# Nanobody swaps against an EthD domain-containing protein

The target is an EthD domain-containing protein from Actinomycetes: MAESLLLAWASPASQESLAEFDTWYDEVHIPELRAAIPSISRVQRFQLVDPANGPTGRYLAVYEMDDADVAAAAAALGGGVKSGRIRMTAAMDTAITPPVTQWYQAHQA

The starting nanobody, numbered sequentially along its chain: QVQLVESGGGLVQPGRSLRLSCAASGYSITFIDMAWYRQAPGKQRELVASILFYGKGSYADSVKGRFTISRDNGKNTVYLQMNSLKPEDTAVYYCNVAGEDYWGQGTQVTVSS

All structures and binding outcomes here are computed predictions, not measurements.

## D33Y

D33Y is strongly disfavored by the calculation. In the parent, CDR1 residue D33 rests against target strand residue T101 and hydrogen-bonds to it, including to its backbone. With tyrosine, the complex can no longer be modelled with confidence. A bulky ring probably cannot reproduce the close polar fit of a short carboxylate. The starting design remains the parent.

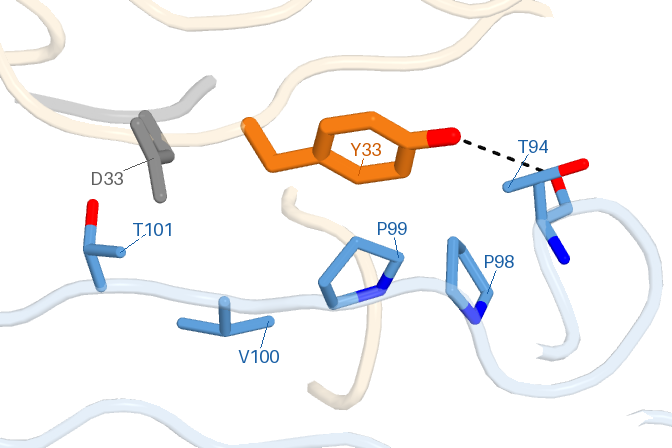
D33Y near target P99, V100 and T101, with the old side chain in gray, the new one in orange and target residues in blue. Throughout, dashed lines are the polar contacts of just the one model drawn; some don't hold up in repeat predictions, and the text doesn't count them.

## S50D

The calculation also strongly disfavors S50D. Binder S50, in CDR2, only grazes target loop residue P98, and the aspartate variant has no reliable placement. Proline offers a carboxylate no hydrogen-bond donor, so the swap may bring an uncompensated charge to the interface. Serine stays.

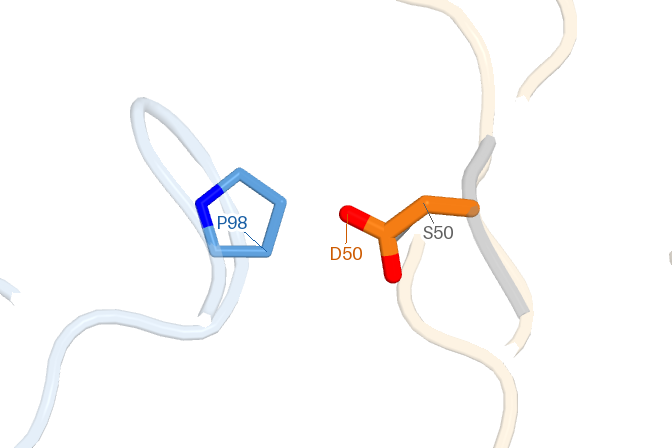
S50D beside target P98, with the variant laid onto the parent's pose.

## A98W

A98W is disfavored by a wide margin. The methyl group of binder A98, in CDR3, sits against target strand residue V100 in a small nonpolar contact. Tryptophan offers far more hydrophobic surface, yet leaves the binding mode uncertain. There is probably too little room for an indole, and the swap is dropped.

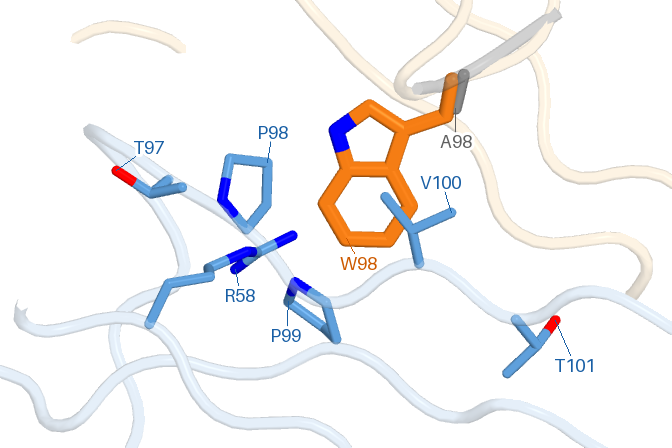
A98W near target P99, V100 and T101, superimposed on the parent's pose.

## A98Q

A98Q is heavily disfavored as well. Alanine's contact with target V100 gives way to a complex with no dependable arrangement. Glutamine is slimmer and more polar than tryptophan, so what the two share is that they are larger than alanine. That points to a size limit, and A98 is kept.

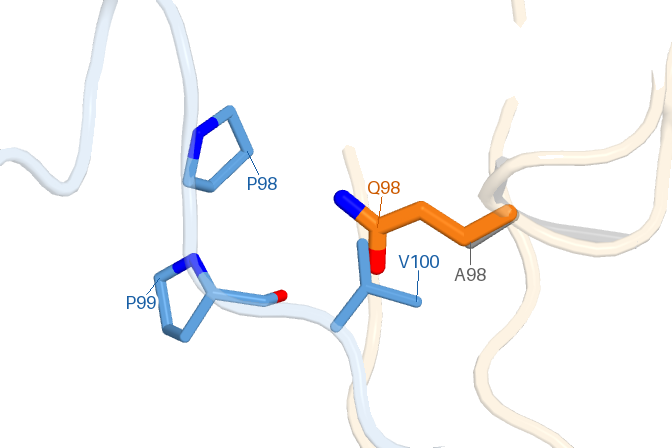
A98Q with target P98, P99 and V100, overlaid on the parent's pose.

## Y54E

The calculation comes down strongly against Y54E. Binder Y54, in CDR2, lies over G78 and V81 of a target helix. Glycine leaves the helix surface open to a flat ring, while valine supplies a nonpolar neighbor. Glutamate gives no trustworthy model of the complex, plausibly because a charged chain covers this patch poorly. The parent is unchanged.

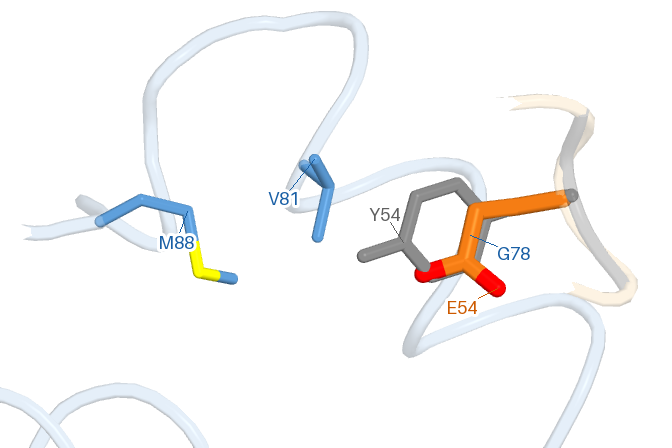
Y54E near target G78, V81 and M88, with the variant placed in the parent's pose.

## F31L

F31L is favored by the calculation. In CDR1, F31 presses against target helix residues A71 and A74. Leucine makes only light contact, spread over target V70, A71, A74 and W103. Meanwhile, binder F53 gains a contact with target T101.

A smaller hydrophobic side chain may let the neighboring CDR2 loop settle closer to the target strand. If so, the benefit comes from the fit of the surrounding interface more than from leucine's own contacts. The F31L variant becomes the parent.

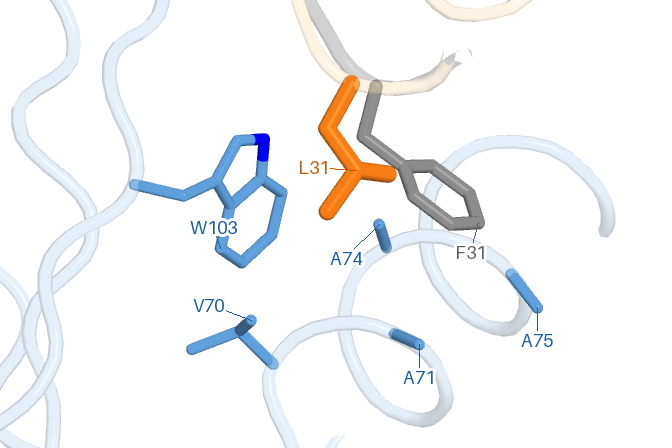
F31L among target V70, A71, A74, A75 and W103.

## G57A

G57A is disfavored, though less severely than the earlier rejected swaps. Neither glycine nor alanine at this CDR2 position keeps a steady hold on the target, so the contacts do not explain the result. Glycine may allow a backbone shape that alanine strains. G57 is retained.

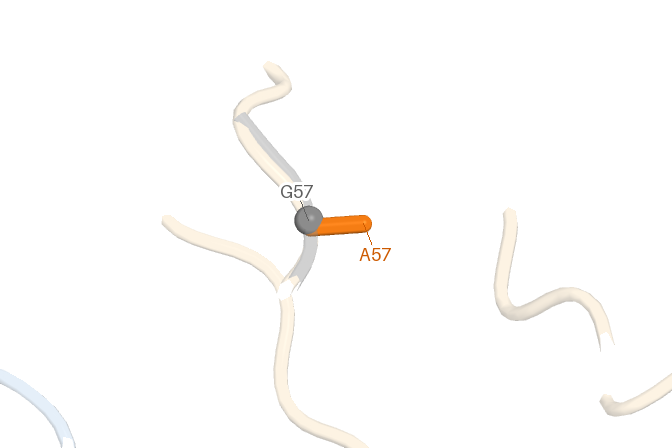
G57A, with no target residue close enough to be drawn.

## L52S

The calculation strongly disfavors L52S. Binder L52, in CDR2, leans on target P99, in the loop leading into the strand. Serine has no persistent target contact, and binder D33 also loses its packing against target T101. A short polar side chain apparently cannot reach the proline ring, and losing that support may loosen the neighboring strand contact. The parent keeps leucine.

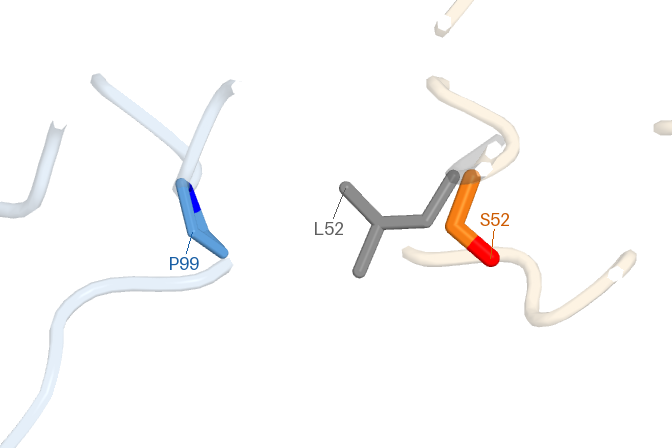
L52S next to target P99.

## F53H

F53H is sharply disfavored. In CDR2, the parent's F53 bridges target helix residues A74 and L77 and strand residues T101 and W103. With histidine, no convincing complex emerges. Imidazole is aromatic, but it is smaller and more polar than a phenyl ring, and is likely a poor match for this mostly hydrophobic site. F53 stays.

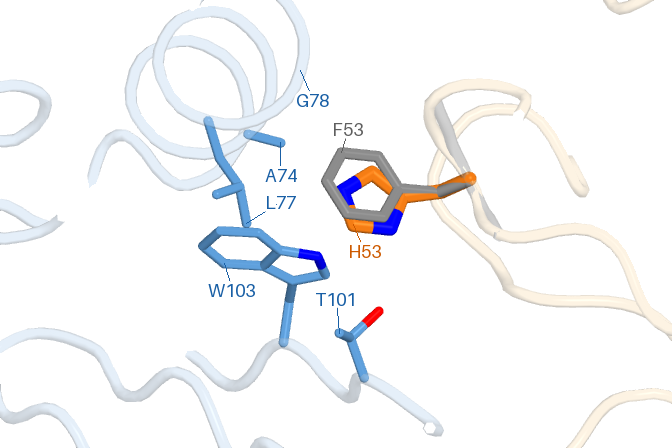
F53H among target A74, L77, T101 and W103, laid onto the parent's pose.

## L52V

With L52V, the calculation again strongly disfavors the variant. Leucine reaches target P99, whereas the valine design cannot be positioned with any certainty. Valine preserves the nonpolar character but is shorter and branches next to the backbone. Taken with serine, this suggests that position 52 needs reach and that hydrophobicity alone is insufficient. The swap is not kept.

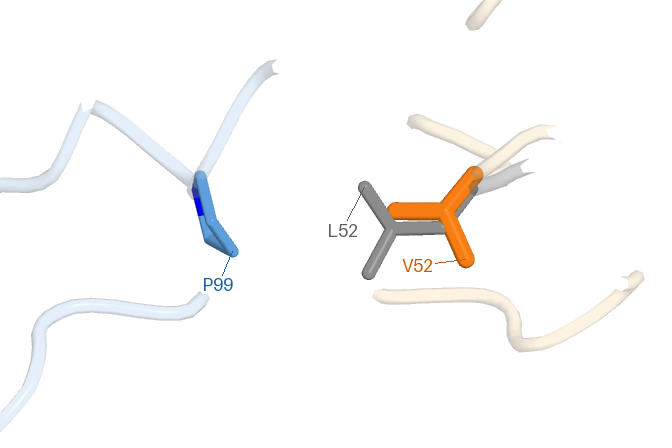
L52V beside target P99.

## Y54R

Y54R is strongly disfavored by the calculation. The tyrosine that covers target G78 and V81 becomes a long, flexible cation, and the modelled binding mode is no longer reliable. Since both charges fare badly here, the likelier problem is the loss of a neutral ring against the helix, whatever the sign of its replacement. Y54 remains.

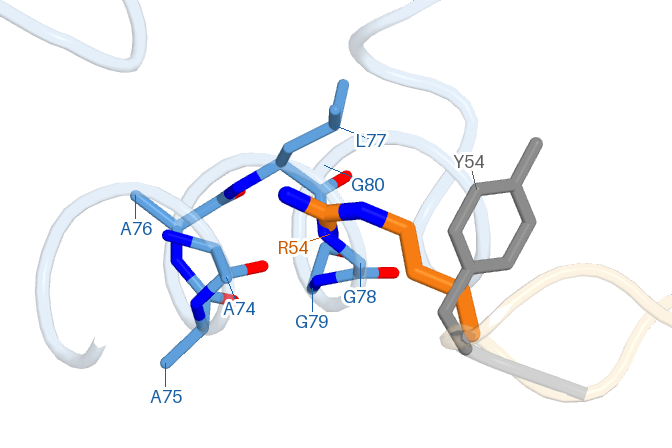
Y54R along target residues A74 to G80, superimposed on the parent's pose.

## D33Q

The calculation heavily disfavors D33Q. Binder D33 hydrogen-bonds to target T101, and although glutamine can form hydrogen bonds too, its variant finds no well-defined position. Glutamine and tyrosine are both longer than aspartate and both uncharged. Length, charge or both could matter, and these variants do not separate them. Aspartate is retained.

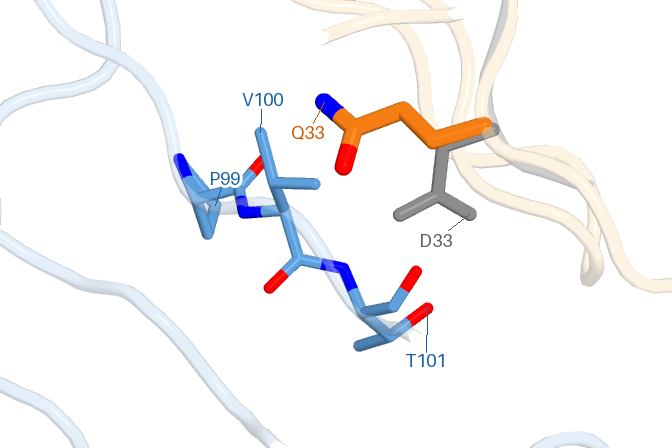
D33Q near target P99, V100 and T101, overlaid on the parent's pose.

## L31V

L31V is disfavored by a large margin. Binder L31 just brushes target V70, A71, A74 and W103, yet replacing it with valine removes confidence in the whole complex. Smaller is therefore not simply better here. Leucine seems to occupy a narrow optimum, with phenylalanine somewhat bulky and valine too short or branched too near the backbone. The parent still carries F31L alone.

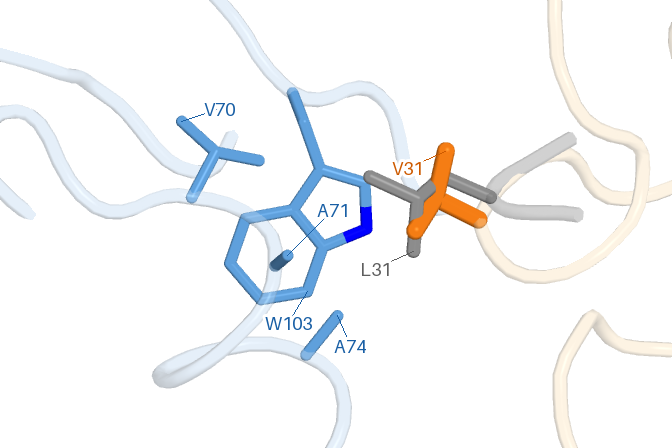
L31V with target V70, A71, A74 and W103.

## L52M

The calculation favors L52M. Methionine lies against target P99, just as leucine does, so a change of contact partner does not account for the gain. Its longer, unbranched chain may mold to the proline ring more comfortably. That reading agrees with the poor results for the shorter serine and valine. F31L+L52M is the new parent.

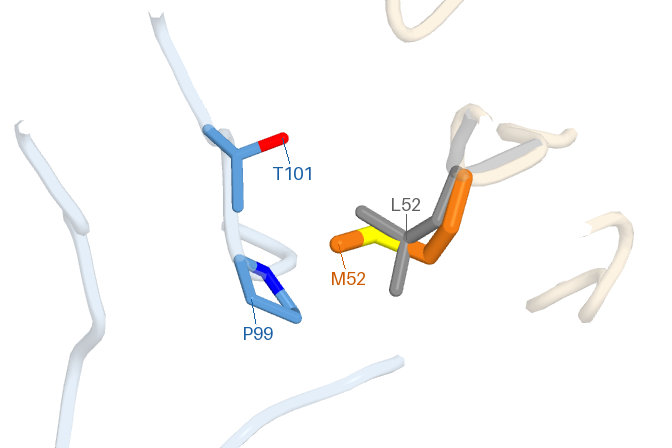
L52M near target P99 and T101.

## F53V

F53V is strongly disfavored. Phenylalanine spans target A74, L77, T101 and W103, while the valine variant yields only an uncertain placement. Valine is hydrophobic but probably too small to bridge helix and strand. Histidine keeps a ring and valine keeps nonpolarity, yet neither substitutes, suggesting that this site needs both size and a nonpolar surface. F53 is kept.

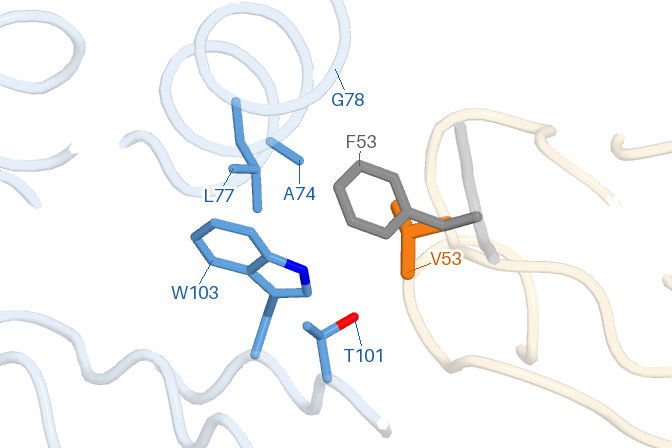
F53V among target A74, L77, G78, T101 and W103.

## S58N

S58N is favored by the calculation. In the starting design, CDR2 residue S58 touches target T94 and P98 and hydrogen-bonds to the T94 backbone, but in the current parent only its packing with T94 persists. Asparagine keeps that contact and reaches P98 again.

No hydrogen bond appears for the new amide, so the gain plausibly comes from a slightly larger side chain covering more of the target loop. The parent becomes F31L+L52M+S58N.

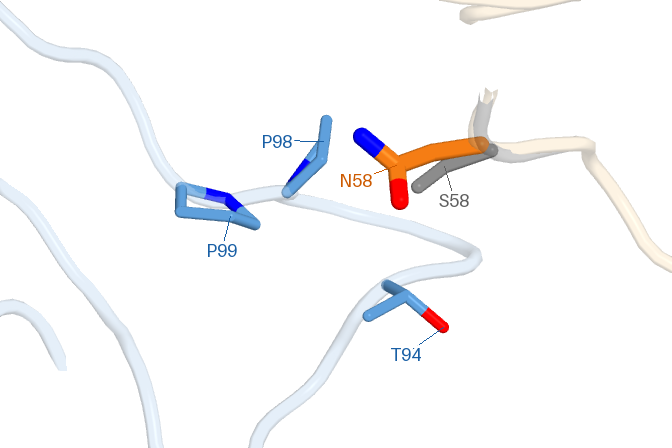
S58N alongside target T94, P98 and P99.

## S50D on F31L+L52M+S58N

On this parent, too, the calculation strongly disfavors S50D. Where binder S50 skims target P98, aspartate makes fuller contact with it. However, binder N58 loses its contact with P98, and binder D33 loses its packing against target T101.

The carboxylate may crowd its neighbors or repel D33, while gaining no polar partner in the proline. A closer contact at one position can evidently come with losses around it. Serine is retained.

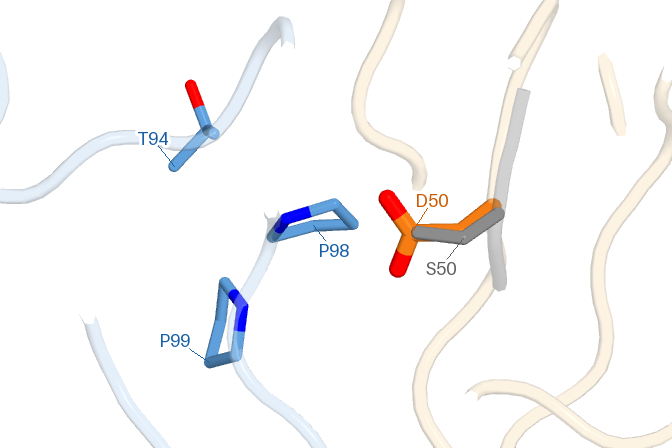
S50D with target T94, P98 and P99.

## The resulting design

The best design overall is F31L+L52M+S58N: QVQLVESGGGLVQPGRSLRLSCAASGYSITLIDMAWYRQAPGKQRELVASIMFYGKGNYADSVKGRFTISRDNGKNTVYLQMNSLKPEDTAVYYCNVAGEDYWGQGTQVTVSS

The calculation favors it over the start by a large margin and models its interface with confidence. Each of the three swaps is favored individually over the parent it is made in.

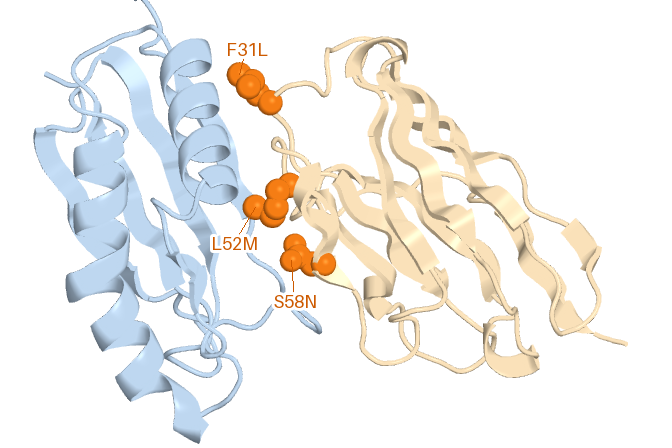
The whole final complex, with the target in pale blue, the binder in pale orange and side chains that differ from the start as orange spheres.

## What this target wants from a binder

The predictions favor a largely nonpolar interface, carried mainly by CDR2, with a polar anchor in CDR1. That anchor is binder D33, whose short carboxylate hydrogen-bonds to target T101. Binder F53 supplies a large nonpolar ring between target A74 and L77 on the helix and T101 and W103 on the strand. Binder Y54 adds a neutral ring over target G78 and V81. Beside these, binder position 31 does best with a medium-sized leucine.

Along the target loop, the predictions favor a long, flexible hydrophobe at binder position 52, with methionine ahead of leucine against target P99. Asparagine at binder position 58 covers target T94 and P98. Framework residue L47 of the binder also rests on P98, though no variant tests its importance. Small residues are preferred at three other binder positions: alanine at 98 against target V100, serine at 50 and glycine at 57.

The changes to avoid, as modelled, are larger side chains at binder positions 33 and 98, side chains shorter than leucine at 31 and 52, and smaller or more polar ones at 53. So are either charge at 54, aspartate at 50 and alanine at 57. The predicted gains all come from modest changes in length and shape around the existing anchor and rings.